The target is a PadR family transcriptional regulator from Microbacteriaceae.

Target sequence: MDYDLVMKSDSSSSDWSRAAMLLLLLHHLSRAPNHGYGLMDLLRAQGFDVKGATVYPQLSKLQGEGLIRSEWHAPESGPARKVMTITPAGEARLSELLQHWASFQDRLDAALGRNITEGEAR

Starting minibinder: MTEFEKLAERASSESIGKLAKAKTLKEYDAAASKGIKELKNIIDSMIAKYMKDGELTEEQEEELESLVEMLVYFDKIYDKLLREIKAEIAAQ

Predicted complex (target, then binder):
């Protein structure tokens, strides 16, 4: 059984997309306030196959943890939308996640022999 | 149809009805905003109820996806209709 077949059988590509979603949601909100539909569009444009049934519960969790906040914004003309903004706690959490991700990448590359010297990679 | 889906369809139908009766842009905006807020509140309630102790079931995911699609559809249609109404007023 090859690696690709095992990964498909375990749905590991879907799991990796969900693991990245927290980082990506906080990242996009750190760049600009947005609403749920807008965030889904950004994730899809980056090649992530996301559903509302996945994104909206994650946003609710982030809000419950105080990492984002939301407000109804009614523009001068047009309908109100619930706009989300990253909080200082959310910024700190994003920084921690990015740091942990970078550290994990370094450890994984070292274990796999993929770091600096191409001739030594396994 | 679930109770959340029934509530969402009722909220959508009521918003459409109010949009049809609106006589000013402010009334139109208010009717659309109310419908969007009701749909979002129903979605938030569903998430709170279904995710109390874990992940959504497949059936619950399908239900939530249906409601999110309804919210997104309503929002897009509202923006399109509002732009058309404003264009018609400006052309008069």

All structures and binding outcomes here are computed predictions, and none has been tested by experiment.

## Mutant 1

What does I47N/D75Q/K86N do to the starting binder?

It is predicted to destabilize the complex greatly, leaving no reliable bound arrangement. Binder I47 covers target Y56 and P57, D75 forms a salt bridge with target R81, and K86 hydrogen-bonds to target S77. Losing a hydrophobic contact and a charge pair together may be too much. The start remains the working design.

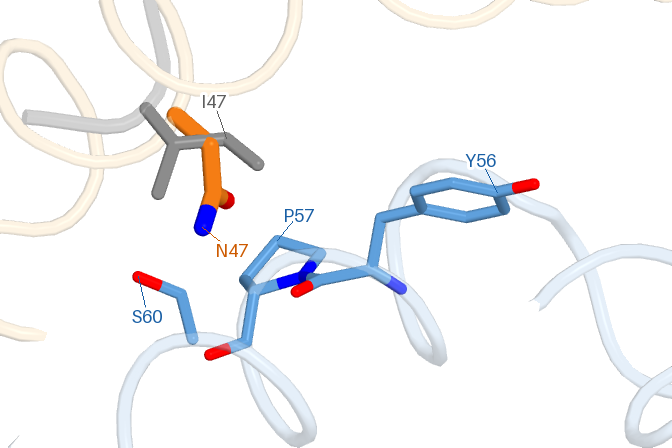
I47N overlaid on the earlier pose near target Y56, P57 and S60, with the old side chain gray, the new one orange and target residues blue. Throughout, dashed lines are the polar contacts of just the one model drawn; some don't hold up in repeat predictions, and the text doesn't count them.

## Mutant 2

How does I36M/K37T/Y78F compare?

It is predicted to be tolerated, with no clear gain, and is not kept. Binder M36 retains target W72 but loses P79, while T37 still meets W72 and F78 still meets P79. The lysine's charge and the tyrosine's hydroxyl therefore seem dispensable here.

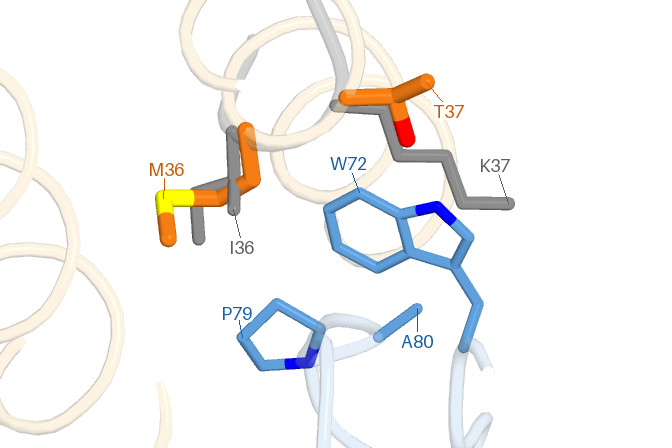
I36M and K37T beside target W72, P79 and A80.

## Mutant 3

What follows from L19E/D29N/K37F?

The mutant is far less likely to bind, by the model, which cannot place it with confidence. Binder D29 hydrogen-bonds to the backbone of target G78, and K37 lies against target W72. L19 has no lasting target contact, so a charge there might instead disturb the binder's own fold.

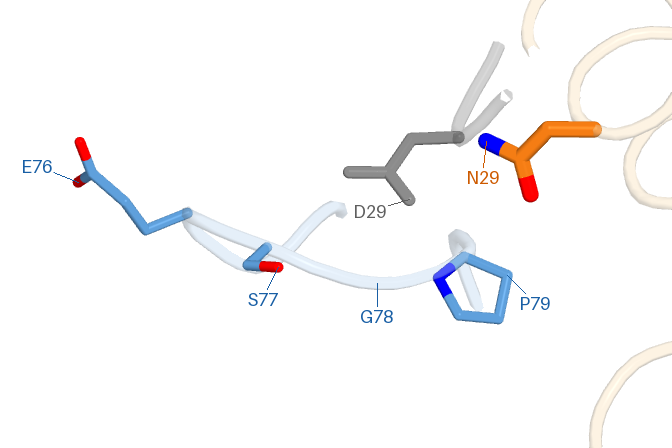
D29N overlaid on the earlier pose, near target E76, S77, G78 and P79.

## Mutant 4

How does the binder fare with I36G/E65Y/K76F?

The calculation strongly disfavors it and finds no dependable complex. Glycine removes the side chain touching target W72 and P79 and tends to weaken helices. Tyrosine probably cannot reproduce binder E65's hydrogen bonds to the backbone of target G52 and A53. K76F also alters a contact with target Y37.

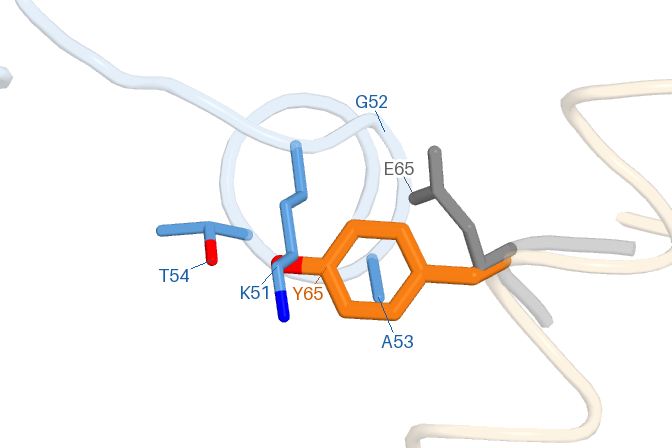
E65Y overlaid on the earlier pose, near target K51, G52, A53 and T54.

## Mutant 5

What is the effect of I43L/E61F/D75F?

It is expected to hurt badly, and the binding mode becomes uncertain. Binder I43 and E61 only graze target Y56 and A53, respectively. The clearest chemical loss is D75's salt bridge to target R81, though its share of the damage is unknown.

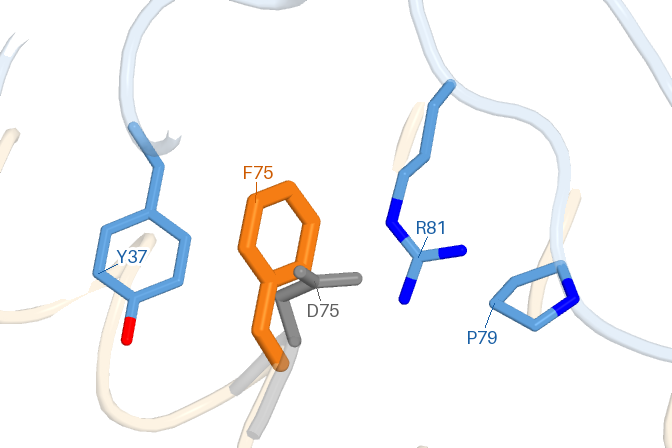
D75F overlaid on the earlier pose, near target Y37, P79 and R81.

## Mutant 6

Where does I43L/L64F/E65R lead?

The predicted damage is severe, with no convincing placement on the target. Binder L64 rests against target A53 and P57, where a ring may be too bulky. E65R puts a positive charge beside target K51 and removes the carboxylate suited to accepting backbone hydrogen bonds.

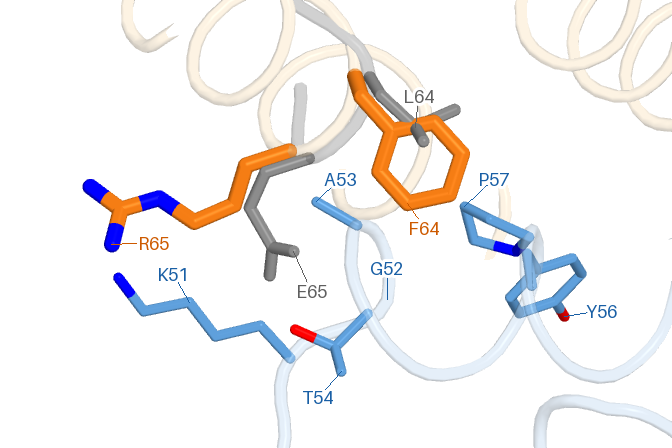
E65R and L64F overlaid on the earlier pose, near target K51, G52, A53 and P57.

## Mutant 7

What happens with K37N/L64T/E65P?

Binding becomes much less likely, by the model, and no trustworthy pose emerges. Binder N37 and T64 offer less nonpolar surface to target W72 and the A53/P57 patch, respectively. Proline removes E65's hydrogen-bonding side chain and may also bend the binder's third helix.

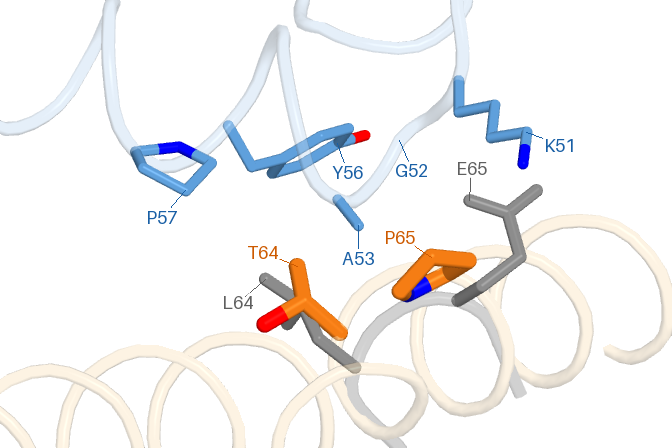
E65P and L64T overlaid on the earlier pose, near target G52, A53 and P57.

## Mutant 8

How is I36L/E61R/K76L judged?

It is heavily disfavored by the calculation, which settles on no clear complex. Binder I36 touches target W72 and P79, E61 skims A53, and K76 leans on Y37. These contacts do not explain so large a loss.

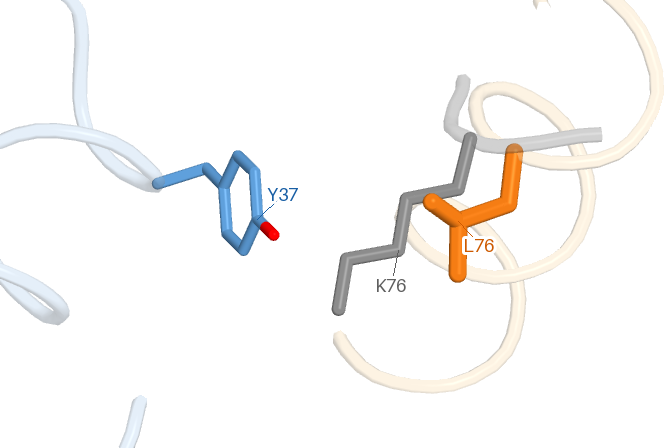
K76L overlaid on the earlier pose beside target Y37.

## Mutant 9

What does D29N/K40E/L71A bring?

It is predicted to stabilize the complex greatly and becomes the working design. Binder K40 sat close to target K82, positive against positive. E40 removes that repulsion and keeps the W72 contact, though it no longer reaches Y56 or K82. This relief plausibly drives the gain, but the replacement is not tested alone.

Binder N29 still touches target G78 without the hydrogen bond, and A71 gives up a faint Y56 contact. At target Y37, binder D75 gains a hydrogen bond as K76 loses contact.

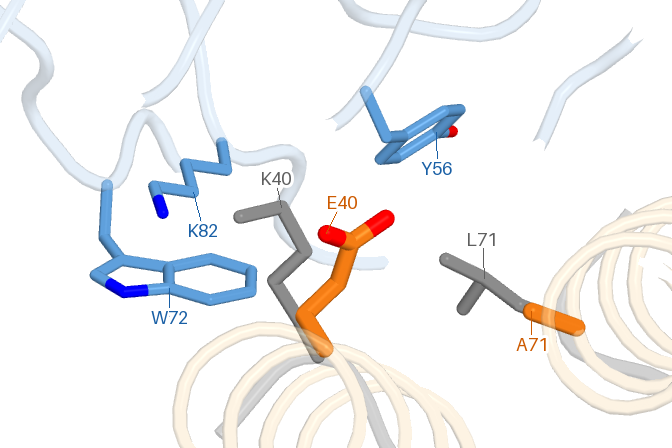
K40E and L71A with target Y56, W72 and K82.

## Mutant 10

How does the new working design respond to E58Q/L64Y/D75N?

The replacements are expected to hurt severely, leaving the pose unresolved. Binder E58 has no regular target contact. Tyrosine at 64 may crowd target A53 and P57, while N75 gives up the charge that pairs with target R81.

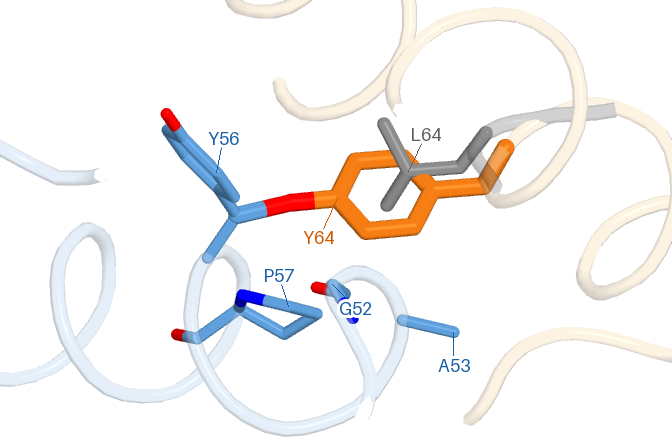
L64Y among target G52, A53, Y56 and P57.

## Mutant 11

What comes of I36K/E58D/D79V?

The model rates this mutant less likely to bind. Binder K36 abandons target W72 and P79 and sits near the like-charged R81, just as V79 loses its salt bridge to that arginine. Both changes probably make R81 a less comfortable neighbor. D58 stays off the interface.

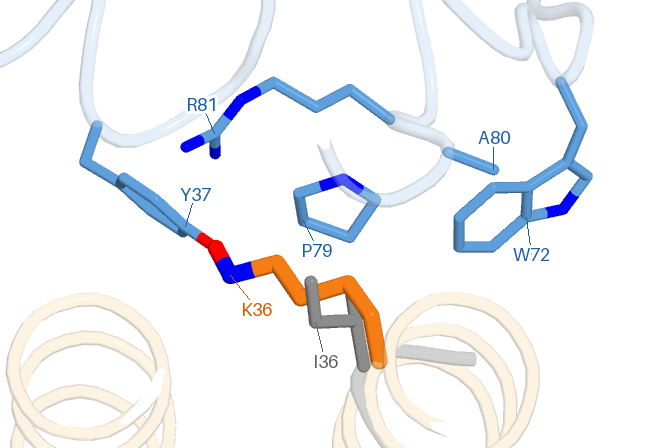
I36K near target W72, P79, A80 and R81.

## Mutant 12

What does the calculation make of I36A/M51F/L64V?

It disfavors the mutant. Binder A36 only brushes target W72, P79 and A80, and V64 keeps A53 but loses P57. F51 touches P57 as methionine did. The shorter side chains at 36 and 64 seem to leave both patches underfilled.

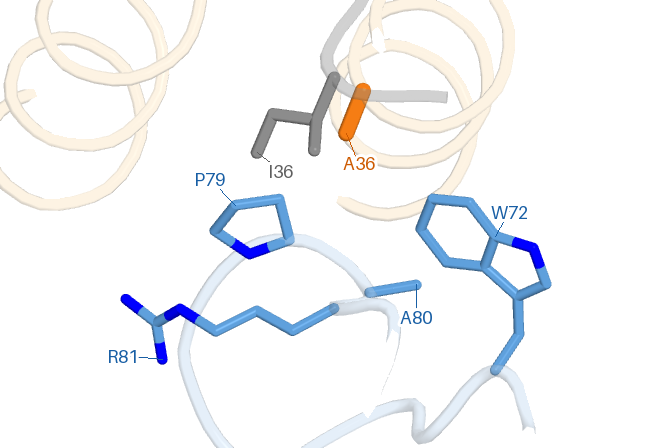
I36A facing target W72, P79, A80 and R81.

## Mutant 13

How does N29V/L64M/E65I perform?

A large destabilization is predicted, with no credible bound structure. Binder N29 and L64 normally touch target G78 and the A53/P57 patch. Isoleucine's side chain cannot make E65's hydrogen bonds to the target backbone, a loss that may link the poor results at this position.

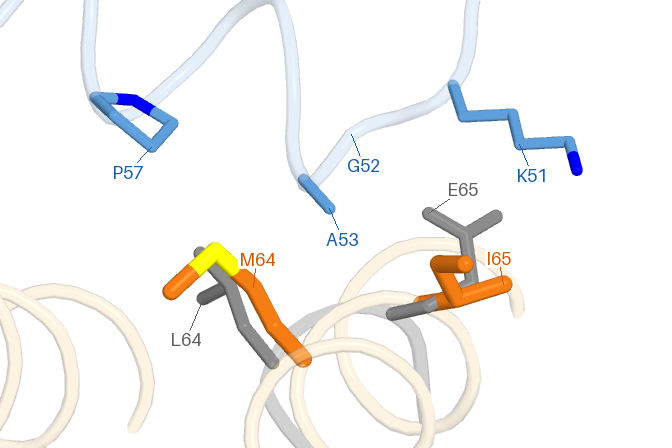
E65I and L64M near target K51, G52, A53 and P57.

## Mutant 14

What changes with Y28L/V72I/D75N?

The combination is predicted to be advantageous and becomes the working design. Binder I72 offers a larger nonpolar side chain to target Y37. N75 stays against that ring and hydrogen-bonds to target R81 in place of the salt bridge. L28 makes no lasting target contact.

Binder S33, I36 and I43 gain close contact with target A80, R81 and Y56, respectively, while D79's salt bridge and K86's hydrogen bond disappear. Closer fit may outweigh those losses. D75N also appeared in mutant 10, so that setback probably involved its companions.

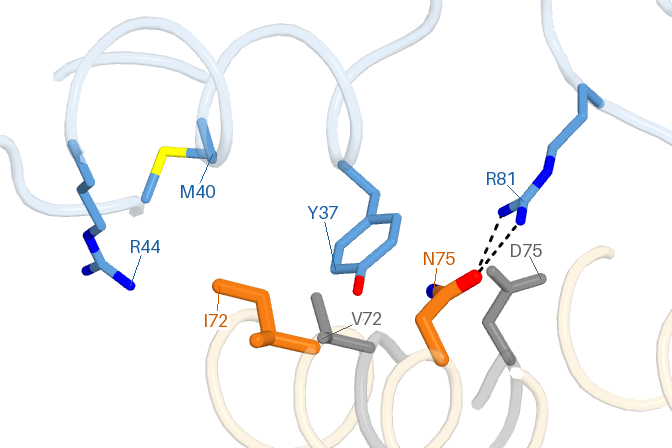
D75N and V72I with target Y37, M40, R44 and R81.

## Mutant 15

How does I43W/I47E/E61M affect the complex?

It is predicted to be very damaging. Binder W43 still meets target Y56 and M61 settles against A53, but E47 leaves Y56 and P57 and only grazes S60. Uncovering that hydrophobic patch is the likeliest cause.

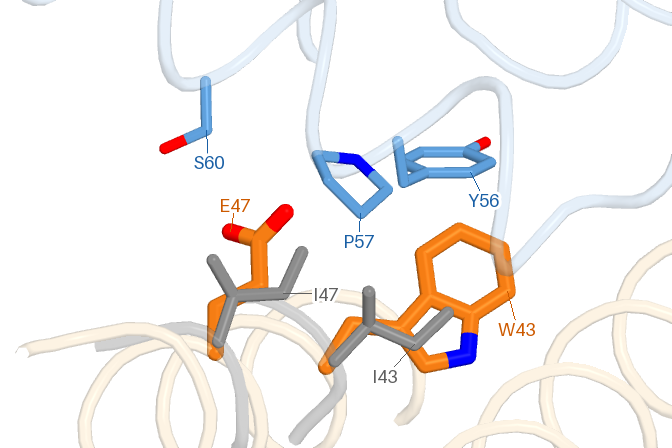
I47E and I43W beside target Y56, P57 and S60.

## Mutant 16

What results from I36Q/K37Q/Y78E?

This set is expected to hurt. Both binder glutamines touch target W72, but position 36 loses P79 and R81. E78 also leaves P79, forming a salt bridge with R81 instead. The new charge pair apparently cannot compensate for the exposed proline and for lost contacts with target Y56 and Y37.

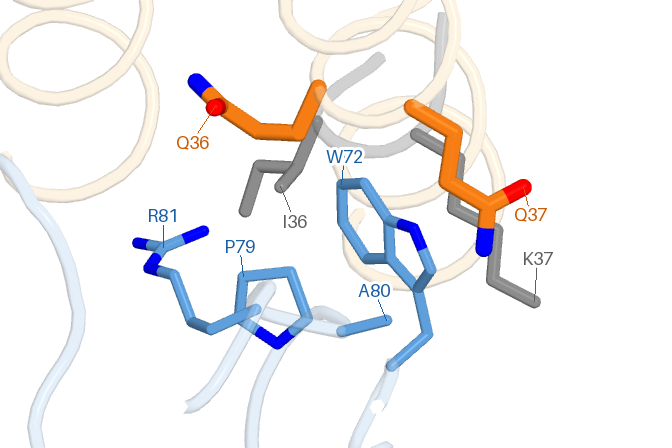
I36Q and K37Q near target W72, P79, A80 and R81.

## Mutant 17

What about E40Q/I47K/L56I?

The mutant is much less likely to bind, according to the model. Binder Q40 keeps target W72 and adds K82, while I56 remains marginal. K47 trades target Y56 and P57 for a hydrogen bond to S60. Since asparagine, glutamate and lysine at 47 all accompany large losses, hydrophobicity probably matters there.

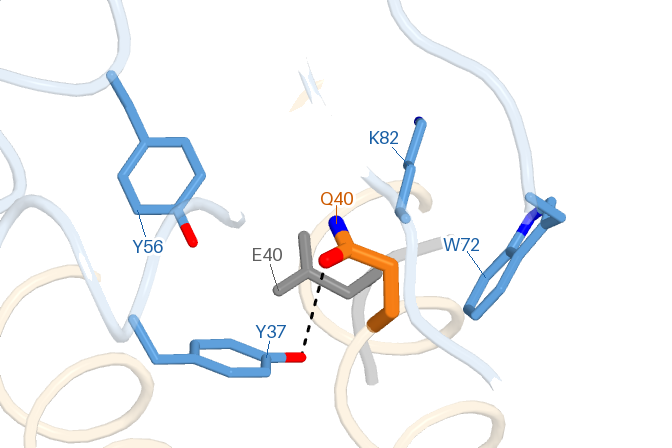
E40Q with target Y37, Y56, W72 and K82.

## Mutant 18

How does I36M/K37I/N75W turn out?

It is predicted to destabilize the complex. Binder I37 keeps target W72, but M36 only skims W72 and A80. W75 spreads over target Y37, P79 and R81 without the hydrogen bond to R81, and binder D79 loses its bond to Y37. Methionine at 36 was tolerated in mutant 2, so the bulky tryptophan may contribute.

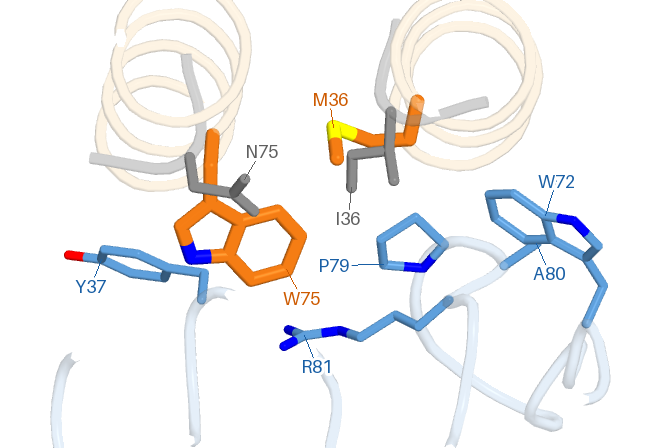
I36M and N75W among target Y37, W72, P79 and R81.

## Mutant 19

What does I72V/F74E/N75D do?

The calculation disfavors it, and it is not kept. Binder D75 regains the salt bridge to target R81, but V72 only brushes Y37, and the I43 contact with target Y56 and D79 bond to Y37 vanish. This suggests fit around Y37 matters more than the charge pair, although E74, away from the target, could also disturb the fold.

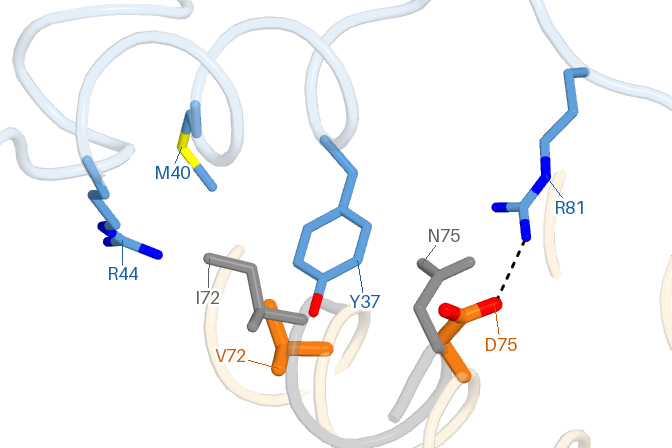
N75D and I72V with target Y37, M40, R44 and R81.

## What the predictions favor

The best design is mutant 14, which carries Y28L/D29N/K40E/L71A/V72I/D75N and is far more likely to bind than the start, by the model.

Final sequence: MTEFEKLAERASSESIGKLAKAKTLKELNAAASKGIKELENIIDSMIAKYMKDGELTEEQEEELESLVEMAIYFNKIYDKLLREIKAEIAAQ

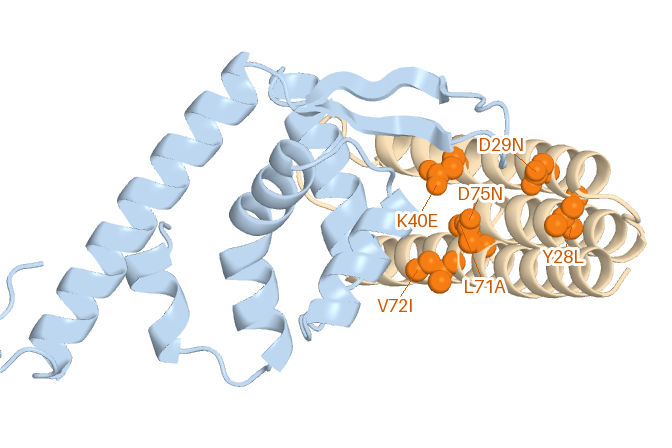
The final complex, with the target pale blue, the binder pale orange and side chains that differ from the start as orange spheres.

Because replacements came in groups, each preference is an inference. The predictions favor medium-sized aliphatic side chains: binder I36 against target W72 and P79, I47 against Y56 and P57, L64 against A53 and P57, and I72 against Y37. A ring at binder 78 helps cover target P79.

The favored polar contacts join binder E65 to the backbone of target G52 and A53, N75 to R81, and D79 to Y37. Binder D44 and E69 pair with target K82 and R44, though neither was varied. Position 37 keeps its W72 contact with several kinds of side chain.

The calculations argue against positive charge at binder 36 or 40, near target R81 and K82, and against polar residues at 47. They also discourage shrinking 36, changing the size or shape of 64, placing large rings at 75, and giving up the glutamate at 65.